# A minibinder against a Moorena class I SAM-dependent DNA methyltransferase

The starting design, a 68-residue minibinder, laid its second strand along an exposed target strand and rested its second helix on a largely hydrophobic patch alongside. The target was a class I SAM-dependent DNA methyltransferase from an unclassified Moorena, possibly just one domain of it. Nothing was tested at the bench: all structures and effects on binding are a model's predictions.

Target sequence: MSTTKIGAEDYYDKFAAKYDEVLKAPSSNVQYVNEAVKIFHGHNHHQGSVLDIACGTGILSELLQGEFDYTGIDISSKMLDYAAQRGYKTIHKPIETALAEIDSNSSDFVFCLSSLLFVEDVATAIKQMNRIACKTIIISLDETT

Starting binder: MSKRKYTKEELEELAKEIREASGIGEVDLDLDKDGDNDEGLEEIAEILIALKKSKLKKPVFIILDKVN

Binder Val60, Ile62, Leu64 and Lys66 made backbone hydrogen bonds to target Leu141, Ile139, Ile137 and Lys135, respectively. On one face of this sheet, binder Phe61 and Ile63 met the target helix bearing Ile39. On the other, binder Leu41, Ala45, Leu48 and Ile49 covered the surface around target Val122 and Ile126. Substitutions were always made in the binder, on the best version so far, called the working design.

## Glu26→Ala and Lys57→Gly

With Glu26→Ala and Lys57→Gly in the binder, predicted affinity fell. Ala26, in the first strand, only grazed target Ile39, while loop residue 57 stayed peripheral. Binder Leu56 lost its packing against target Leu141, and binder Lys52 its contacts with target Leu117 and Val119, despite gains elsewhere. Glycine may have loosened the loop, but neither substitution was isolated.

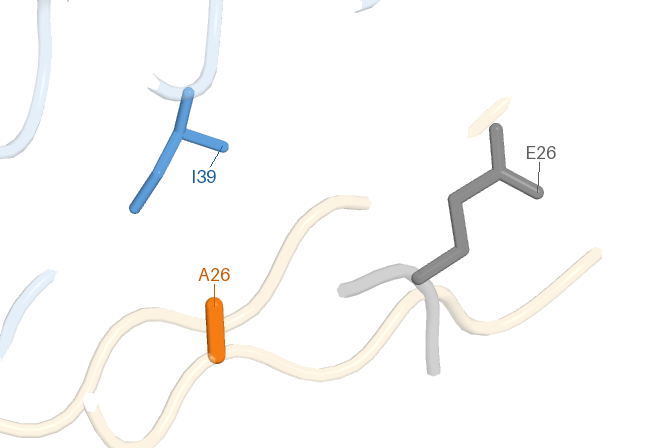
Glu26→Ala near target Ile39, old binder superposed on the new pose, with the old side chain gray, the new orange and target residues blue. Here and below, any dashes link polar atoms that lie close in one sampled model; the text counts only contacts that most of the models share.

## Leu41→Thr and Ile44→Val

The Leu41→Thr, Ile44→Val variant's affinity probably stayed level with the working design's. Thr41 kept leucine's contacts with target Lys127 and Asn130, and both new helix residues leaned on target Ile126, although binder Leu48 left target Val122. This edge seemed to tolerate smaller side chains. The pair was not kept.

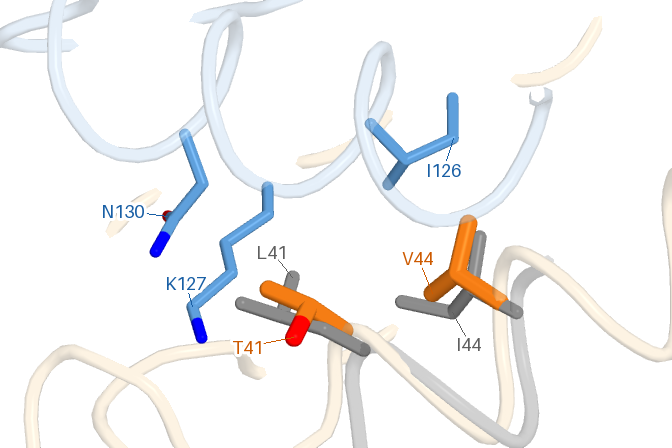
Leu41→Thr and Ile44→Val beside target Ile126, Lys127 and Asn130.

## Asp36→His, Ile49→Leu and Lys55→Gly

Together, Asp36→His, Ile49→Leu and Lys55→Gly were likely very detrimental to binding, and the model could not place the binder reliably. Loop residue Asp36 had made no steady contact, Ile49 had covered target Val122, and Lys55 had brushed target Thr144 and Thr145. Those modest contacts hardly explain so large a loss.

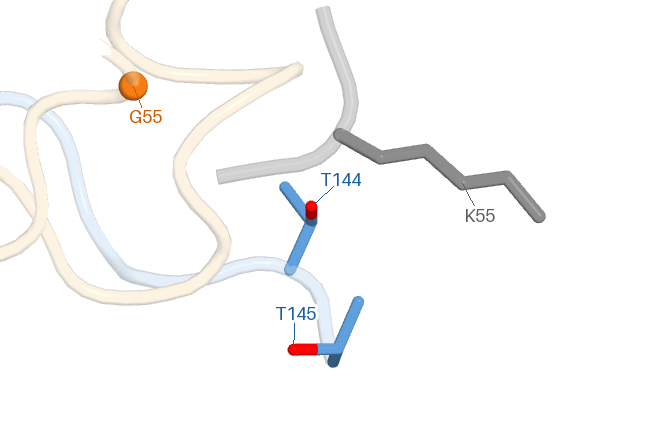
Lys55→Gly, superposed on the earlier pose, near target Thr144 and Thr145.

## Ile44→Tyr and Ile63→Glu

Introducing Ile44→Tyr and Ile63→Glu was a large predicted setback, leaving no trustworthy complex. Ile63 had nestled against target Ile39 and Ile138, where a carboxylate would be costly to bury. Tyrosine might equally have crowded the helix, where Ile44 had just reached target Ile126.

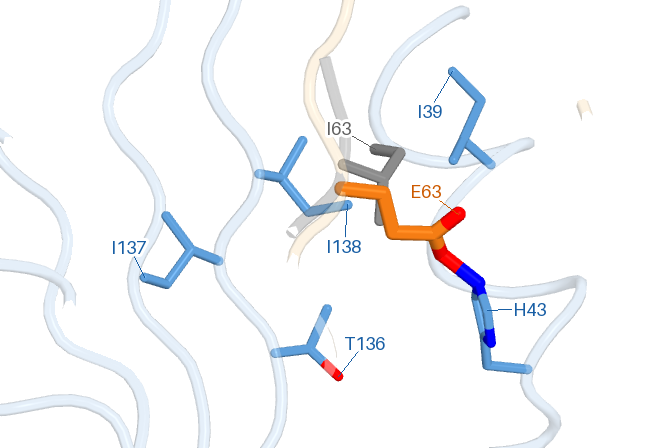
Ile63→Glu among target Ile39, His43, Thr136, Ile137 and Ile138.

## Leu56→Ile

When Leu56→Ile went in alone, computed affinity fell. Leucine had lain against target Leu141 while its backbone hydrogen-bonded to target Thr144. The pose shifted, and Ile56 held no steady contact. Branching nearer the backbone may have suited the loop poorly in this particular sequence.

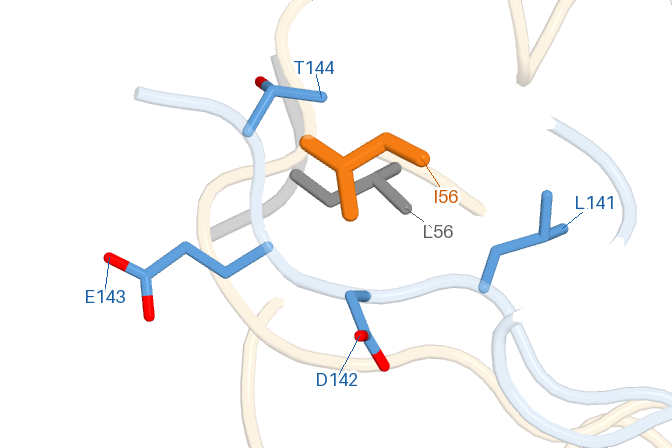
Leu56→Ile beside target Leu141 through Thr144.

## Lys57→Thr, Phe61→Arg and Leu64→Phe

The affinity of the Lys57→Thr, Phe61→Arg, Leu64→Phe variant probably sank far below the working design's, and its placement was uncertain. Lys57 had been marginal, but Phe61 had sat among target Tyr32, Glu35, Ala36, Ile39 and Ser140, and Leu64 against target Ile137. Charge in the first site or bulk in the second could each have disrupted strand pairing.

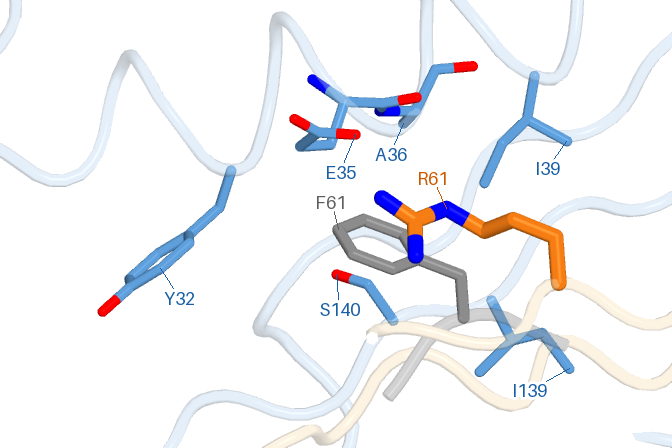
Phe61→Arg, superposed on the earlier pose, among target Tyr32, Glu35, Ala36, Ile39, Ile139 and Ser140.

## Asp65→Ala

Asp65→Ala alone was likely highly detrimental to binding, with no dependable docking. Aspartate had hydrogen-bonded to target Thr136 near the end of the paired strand. Alanine has no polar side chain and favors helices, so it may have weakened both the local fit and the strand.

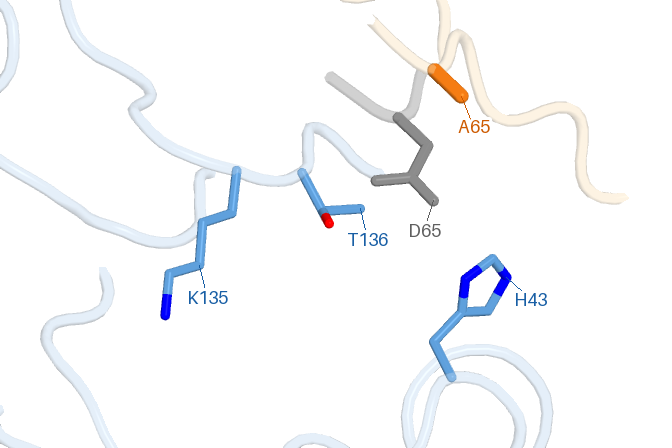
Asp65→Ala, superposed on the earlier pose, near target His43, Lys135 and Thr136.

## Glu26→His and Lys66→Tyr

Glu26→His with Lys66→Tyr was a setback for predicted binding. Residue 26 made no steady contact either way. Lys66 had fastened the strand's end through hydrogen bonds to the backbone of target Asn130, Ala133 and Lys135. The binder now docked differently, with Tyr66 against distant target Glu143, suggesting that the fastening had helped set its orientation.

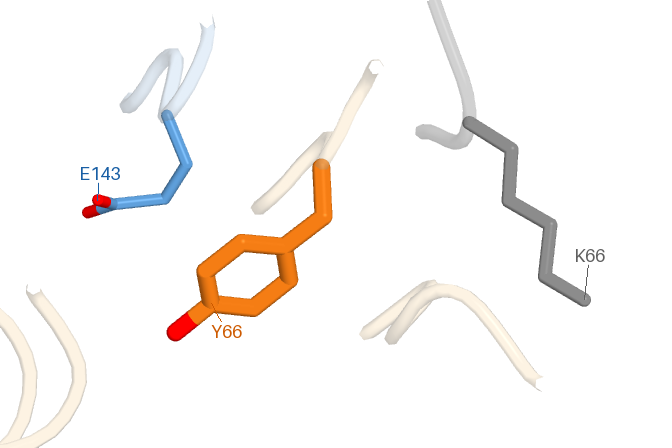
Lys66→Tyr near target Glu143, with the old binder superposed on the new pose.

## Leu51→Phe and Asp65→Glu

Putting in Leu51→Phe and Asp65→Glu lowered modelled affinity. Phe51, on the helix, still met target Leu141, while the longer Glu65 kept the hydrogen bond to target Thr136 and added one to target His43. The contacts looked richer and do not explain the decline.

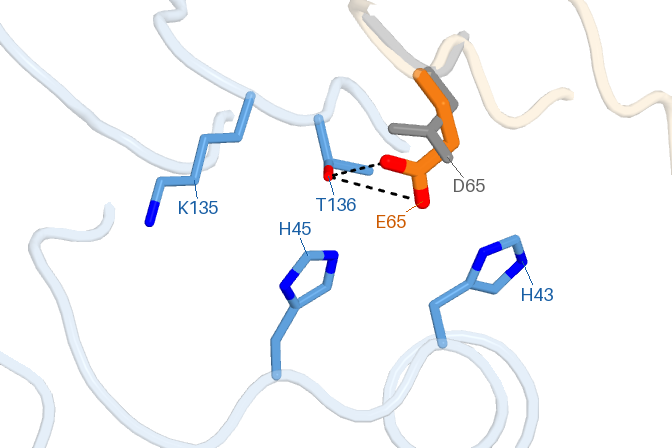
Asp65→Glu with target His43, His45, Lys135 and Thr136.

## Ile49→Phe and Lys66→Gln

The Ile49→Phe, Lys66→Gln variant's affinity probably dropped below the working design's. Phe49 lost isoleucine's contact with target Val122, as did neighboring binder Leu48. Gln66 preserved hydrogen bonds to target Asn130 and Lys135 but not Ala133. Poorer helix packing and an incomplete strand anchor were both plausible causes.

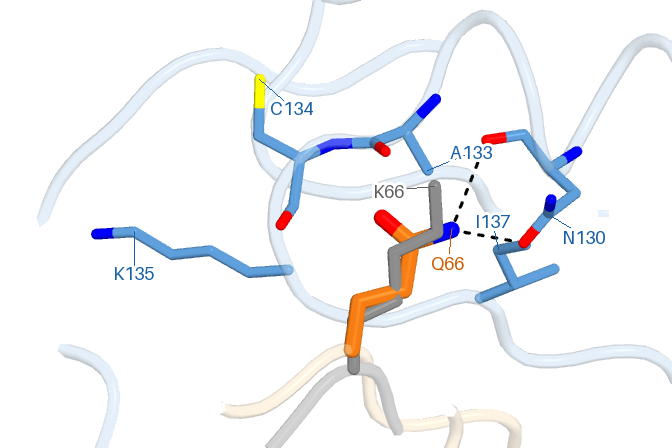
Lys66→Gln beside target Asn130, Ala133, Cys134, Lys135 and Ile137.

## Asp65→Asn

Asp65→Asn was likely beneficial for binding, and this variant became the working design. Asn65 gave up the steady hydrogen bond to target Thr136 and only skimmed that residue and target His43 and Lys135, so added contacts were not the reason. Considering alanine and glutamate too, I would infer that a short polar side chain suited this position, perhaps better without a charge to desolvate.

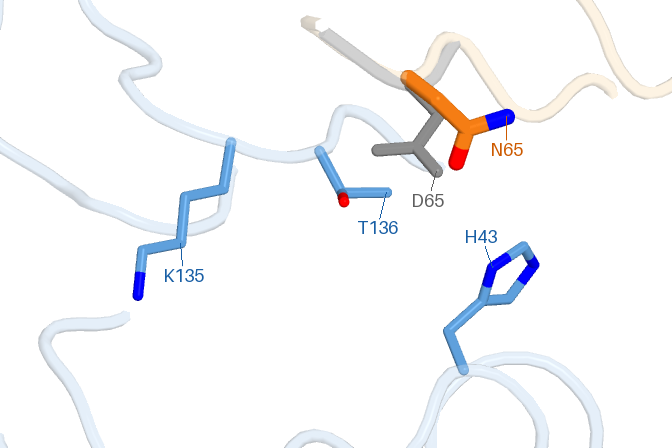
Asp65→Asn near target His43, Lys135 and Thr136.

## Ile62→Val and Lys66→Glu

Introduced together, Ile62→Val and Lys66→Glu were a severe predicted setback. In a different pose, residue 62 traded its backbone pairing with target Ile139 for contact with target Leu141, and Glu66 ended up at the fringe of target Glu143. Glutamate cannot donate side-chain hydrogen bonds to backbone carbonyls as lysine can, though valine may also have contributed.

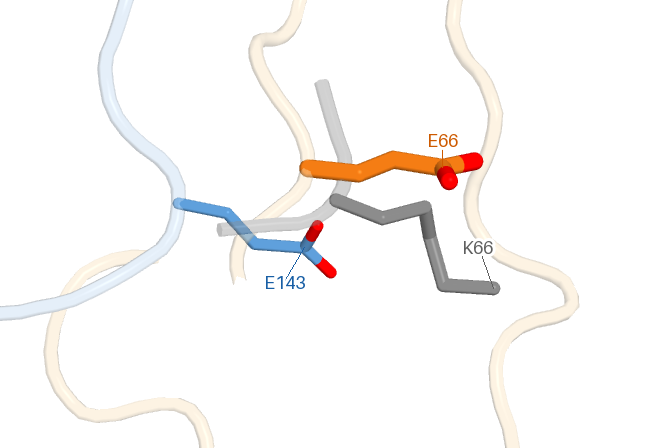
Lys66→Glu near target Glu143, with the old binder superposed on the new pose.

## Leu41→Thr and Leu48→Lys

With Leu41→Thr and Leu48→Lys, predicted affinity fell steeply and no convincing complex formed. Leu48 had occupied the hydrophobic hollow lined by target Leu116, Val122, Ile126 and Ile139. Because Thr41 had been tolerated in an earlier pairing, burying lysine's charge there was the likelier cause.

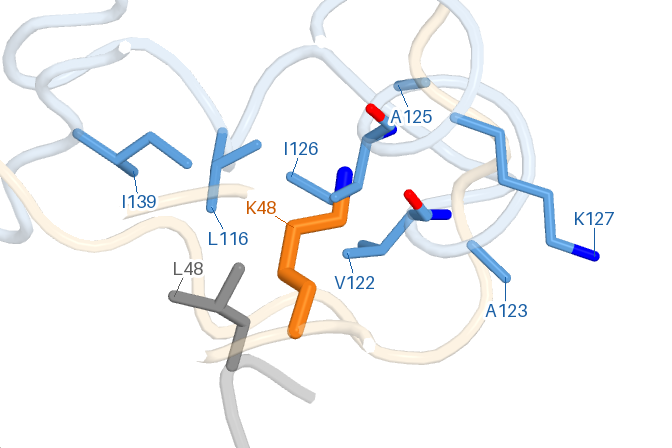
Leu48→Lys, superposed on the earlier pose, facing target Leu116, Val122, Ile126, Ile139 and their neighbors.

## Lys52→Tyr and Lys66→Asn

The Lys52→Tyr, Lys66→Asn variant's affinity probably sank far below the working design's, and its pose was unresolved. Lys52 had hydrogen-bonded to the backbone of target Leu116 and Val119, much as Lys66 had at target Asn130 and Ala133. Neither a rigid ring nor a short amide readily reproduces lysine's flexible reach, so both links may have gone.

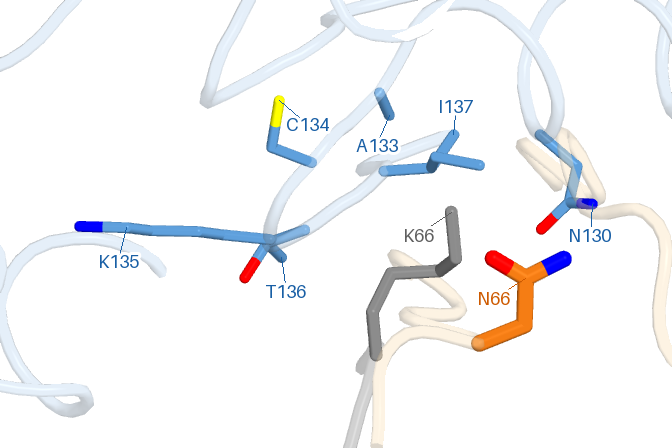
Lys66→Asn, superposed on the earlier pose, near target Asn130 and Ala133 through Ile137.

## Ile24→Arg and Gly40→Val

Ile24→Arg with Gly40→Val was likely beneficial for binding, and both were carried forward. Ile24, in the first helix, had touched target Glu35, but neither new residue contacted the target steadily. The gain may have been internal, for instance from replacing a flexible glycine in the second helix.

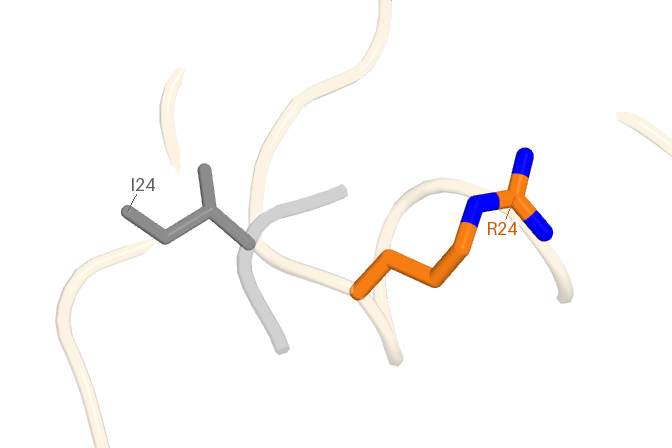
Ile24→Arg, old binder superposed on the new pose, with no target residue near enough to draw.

## Lys16→Arg, Asp30→Asn and Leu56→Ile

Introducing Lys16→Arg, Asp30→Asn and Leu56→Ile set predicted binding back. Residues 16 and 30, in the first helix and strand, stayed off the target. This time Ile56 retained leucine's contacts and also leaned on target Thr144, but binder Leu48 withdrew from target Ile126 and Ile139, possibly costing more than the loop gained.

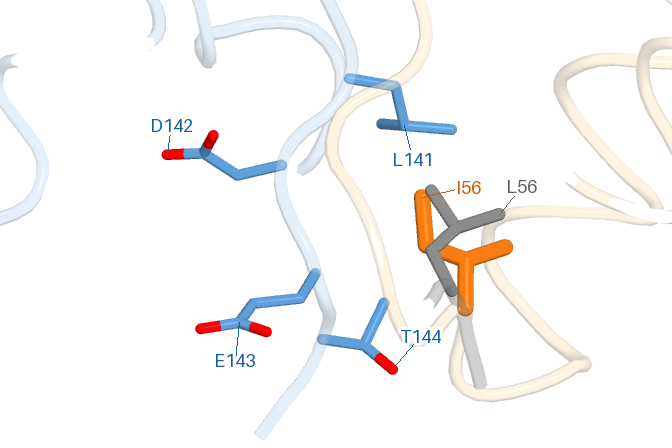
Leu56→Ile alongside target Leu141, Asp142, Glu143 and Thr144.

## Phe61→Leu

When Phe61→Leu went in, modelled affinity fell sharply. Leu61 left phenylalanine's site by target Tyr32, Glu35 and Ala36 for one by target Ile39, His43, Thr136 and Ile138. Its backbone now paired with target Ile137 and Ile139, so the strand had changed register. Hydrophobicity alone seemed insufficient; the broad ring probably helped fix the alignment.

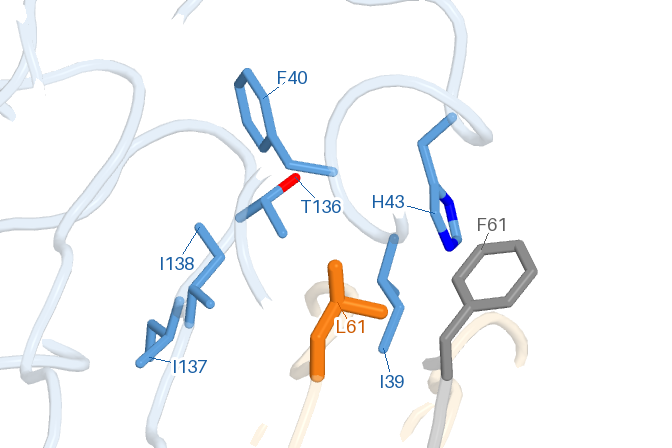
Phe61→Leu near target Ile39, Phe40, His43 and Thr136 through Ile138, with the old binder superposed on the new pose.

## Gly35→Ser, Glu43→Met and Leu56→Ile

The Gly35→Ser, Glu43→Met, Leu56→Ile variant's affinity probably rose above the working design's, which it replaced. Ser35, in a loop, and Met43, in the second helix, made no steady target contact. Ile56 spread across target Leu141 through Thr144, and binder Lys33, Ser54 and Lys55 newly engaged target Cys134, Thr144 and Thr145, respectively. Binder Leu48 lost target Ile126, and binder Lys52 its bond to target Val119. Given its earlier showings, isoleucine's value apparently depended on the surrounding sequence.

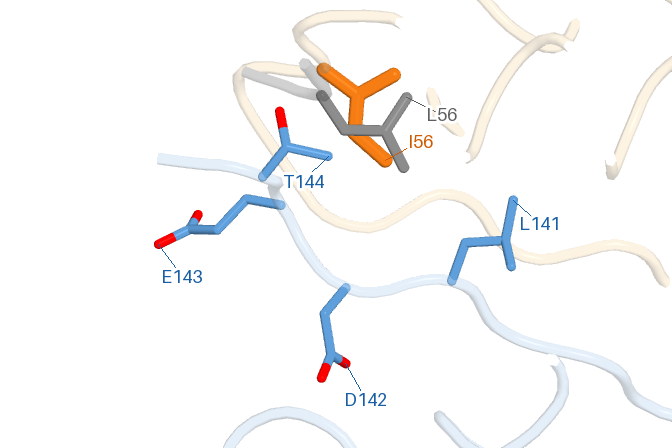
Leu56→Ile with the target's Leu141 to Thr144 segment.

## Glu26→Asn and Ile44→Val

Glu26→Asn with Ile44→Val was likely strongly detrimental to binding. Glu26 had by now settled against target Ile39, a contact the shorter asparagine lost, while residue 44 exchanged a glancing touch on target Ile126 for one on target Leu141. The new links from binder Lys33, Ser54 and Lys55 disappeared. Val44 had been tolerated before, which hinted at Asn26, although the background had changed.

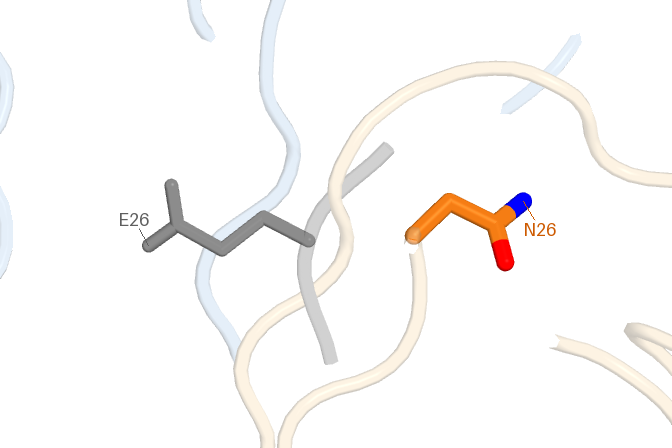
Glu26→Asn, old binder superposed on the new pose, with no target residue within drawing range.

## The resulting binder

The best design combined Ile24→Arg, Gly35→Ser, Gly40→Val, Glu43→Met, Leu56→Ile and Asp65→Asn. Its interface was confidently modelled, and it was predicted to bind far better than the start.

Final binder: MSKRKYTKEELEELAKEIREASGRGEVDLDLDKDSDNDEVLEMIAEILIALKKSKIKKPVFIILNKVN

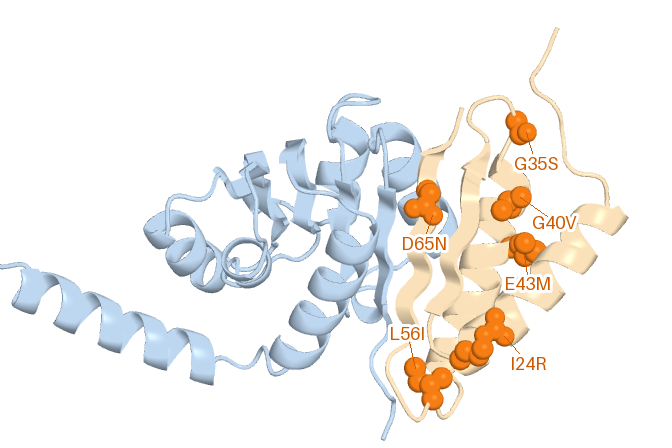
The final complex, target pale blue and binder pale orange, with side chains changed from the start as orange spheres.

## What the target wants

The predictions favored a strand held in register along target Lys135 to Leu141 by binder residues 60, 62, 64 and 66. They favored an aromatic ring at binder 61, aliphatic side chains at 63 and 64, and short, neutral, polar asparagine at 65. Lysine at 66 suited the target backbone around Asn130 and Ala133; every variant replacing it scored lower, though each carried another substitution.

On the binder's helix, the favored designs kept Leu48 against target Leu116 and Ile139, Ile49 against target Val122, and Leu51 against target Leu141, while Glu42 finished in a salt bridge with target Lys127. An aliphatic residue at binder 56 and backbone hydrogen bonds to target Thr144 secured the loop. Binder Glu26 and Lys52 also looked worth keeping.

The predictions argued most directly against leucine at binder 61 and alanine at 65, and, from combined substitutions, against charge at 48, 61 or 63. Gains came with changes at the rim or away from the target, so they favored preserving the core and refining its surroundings.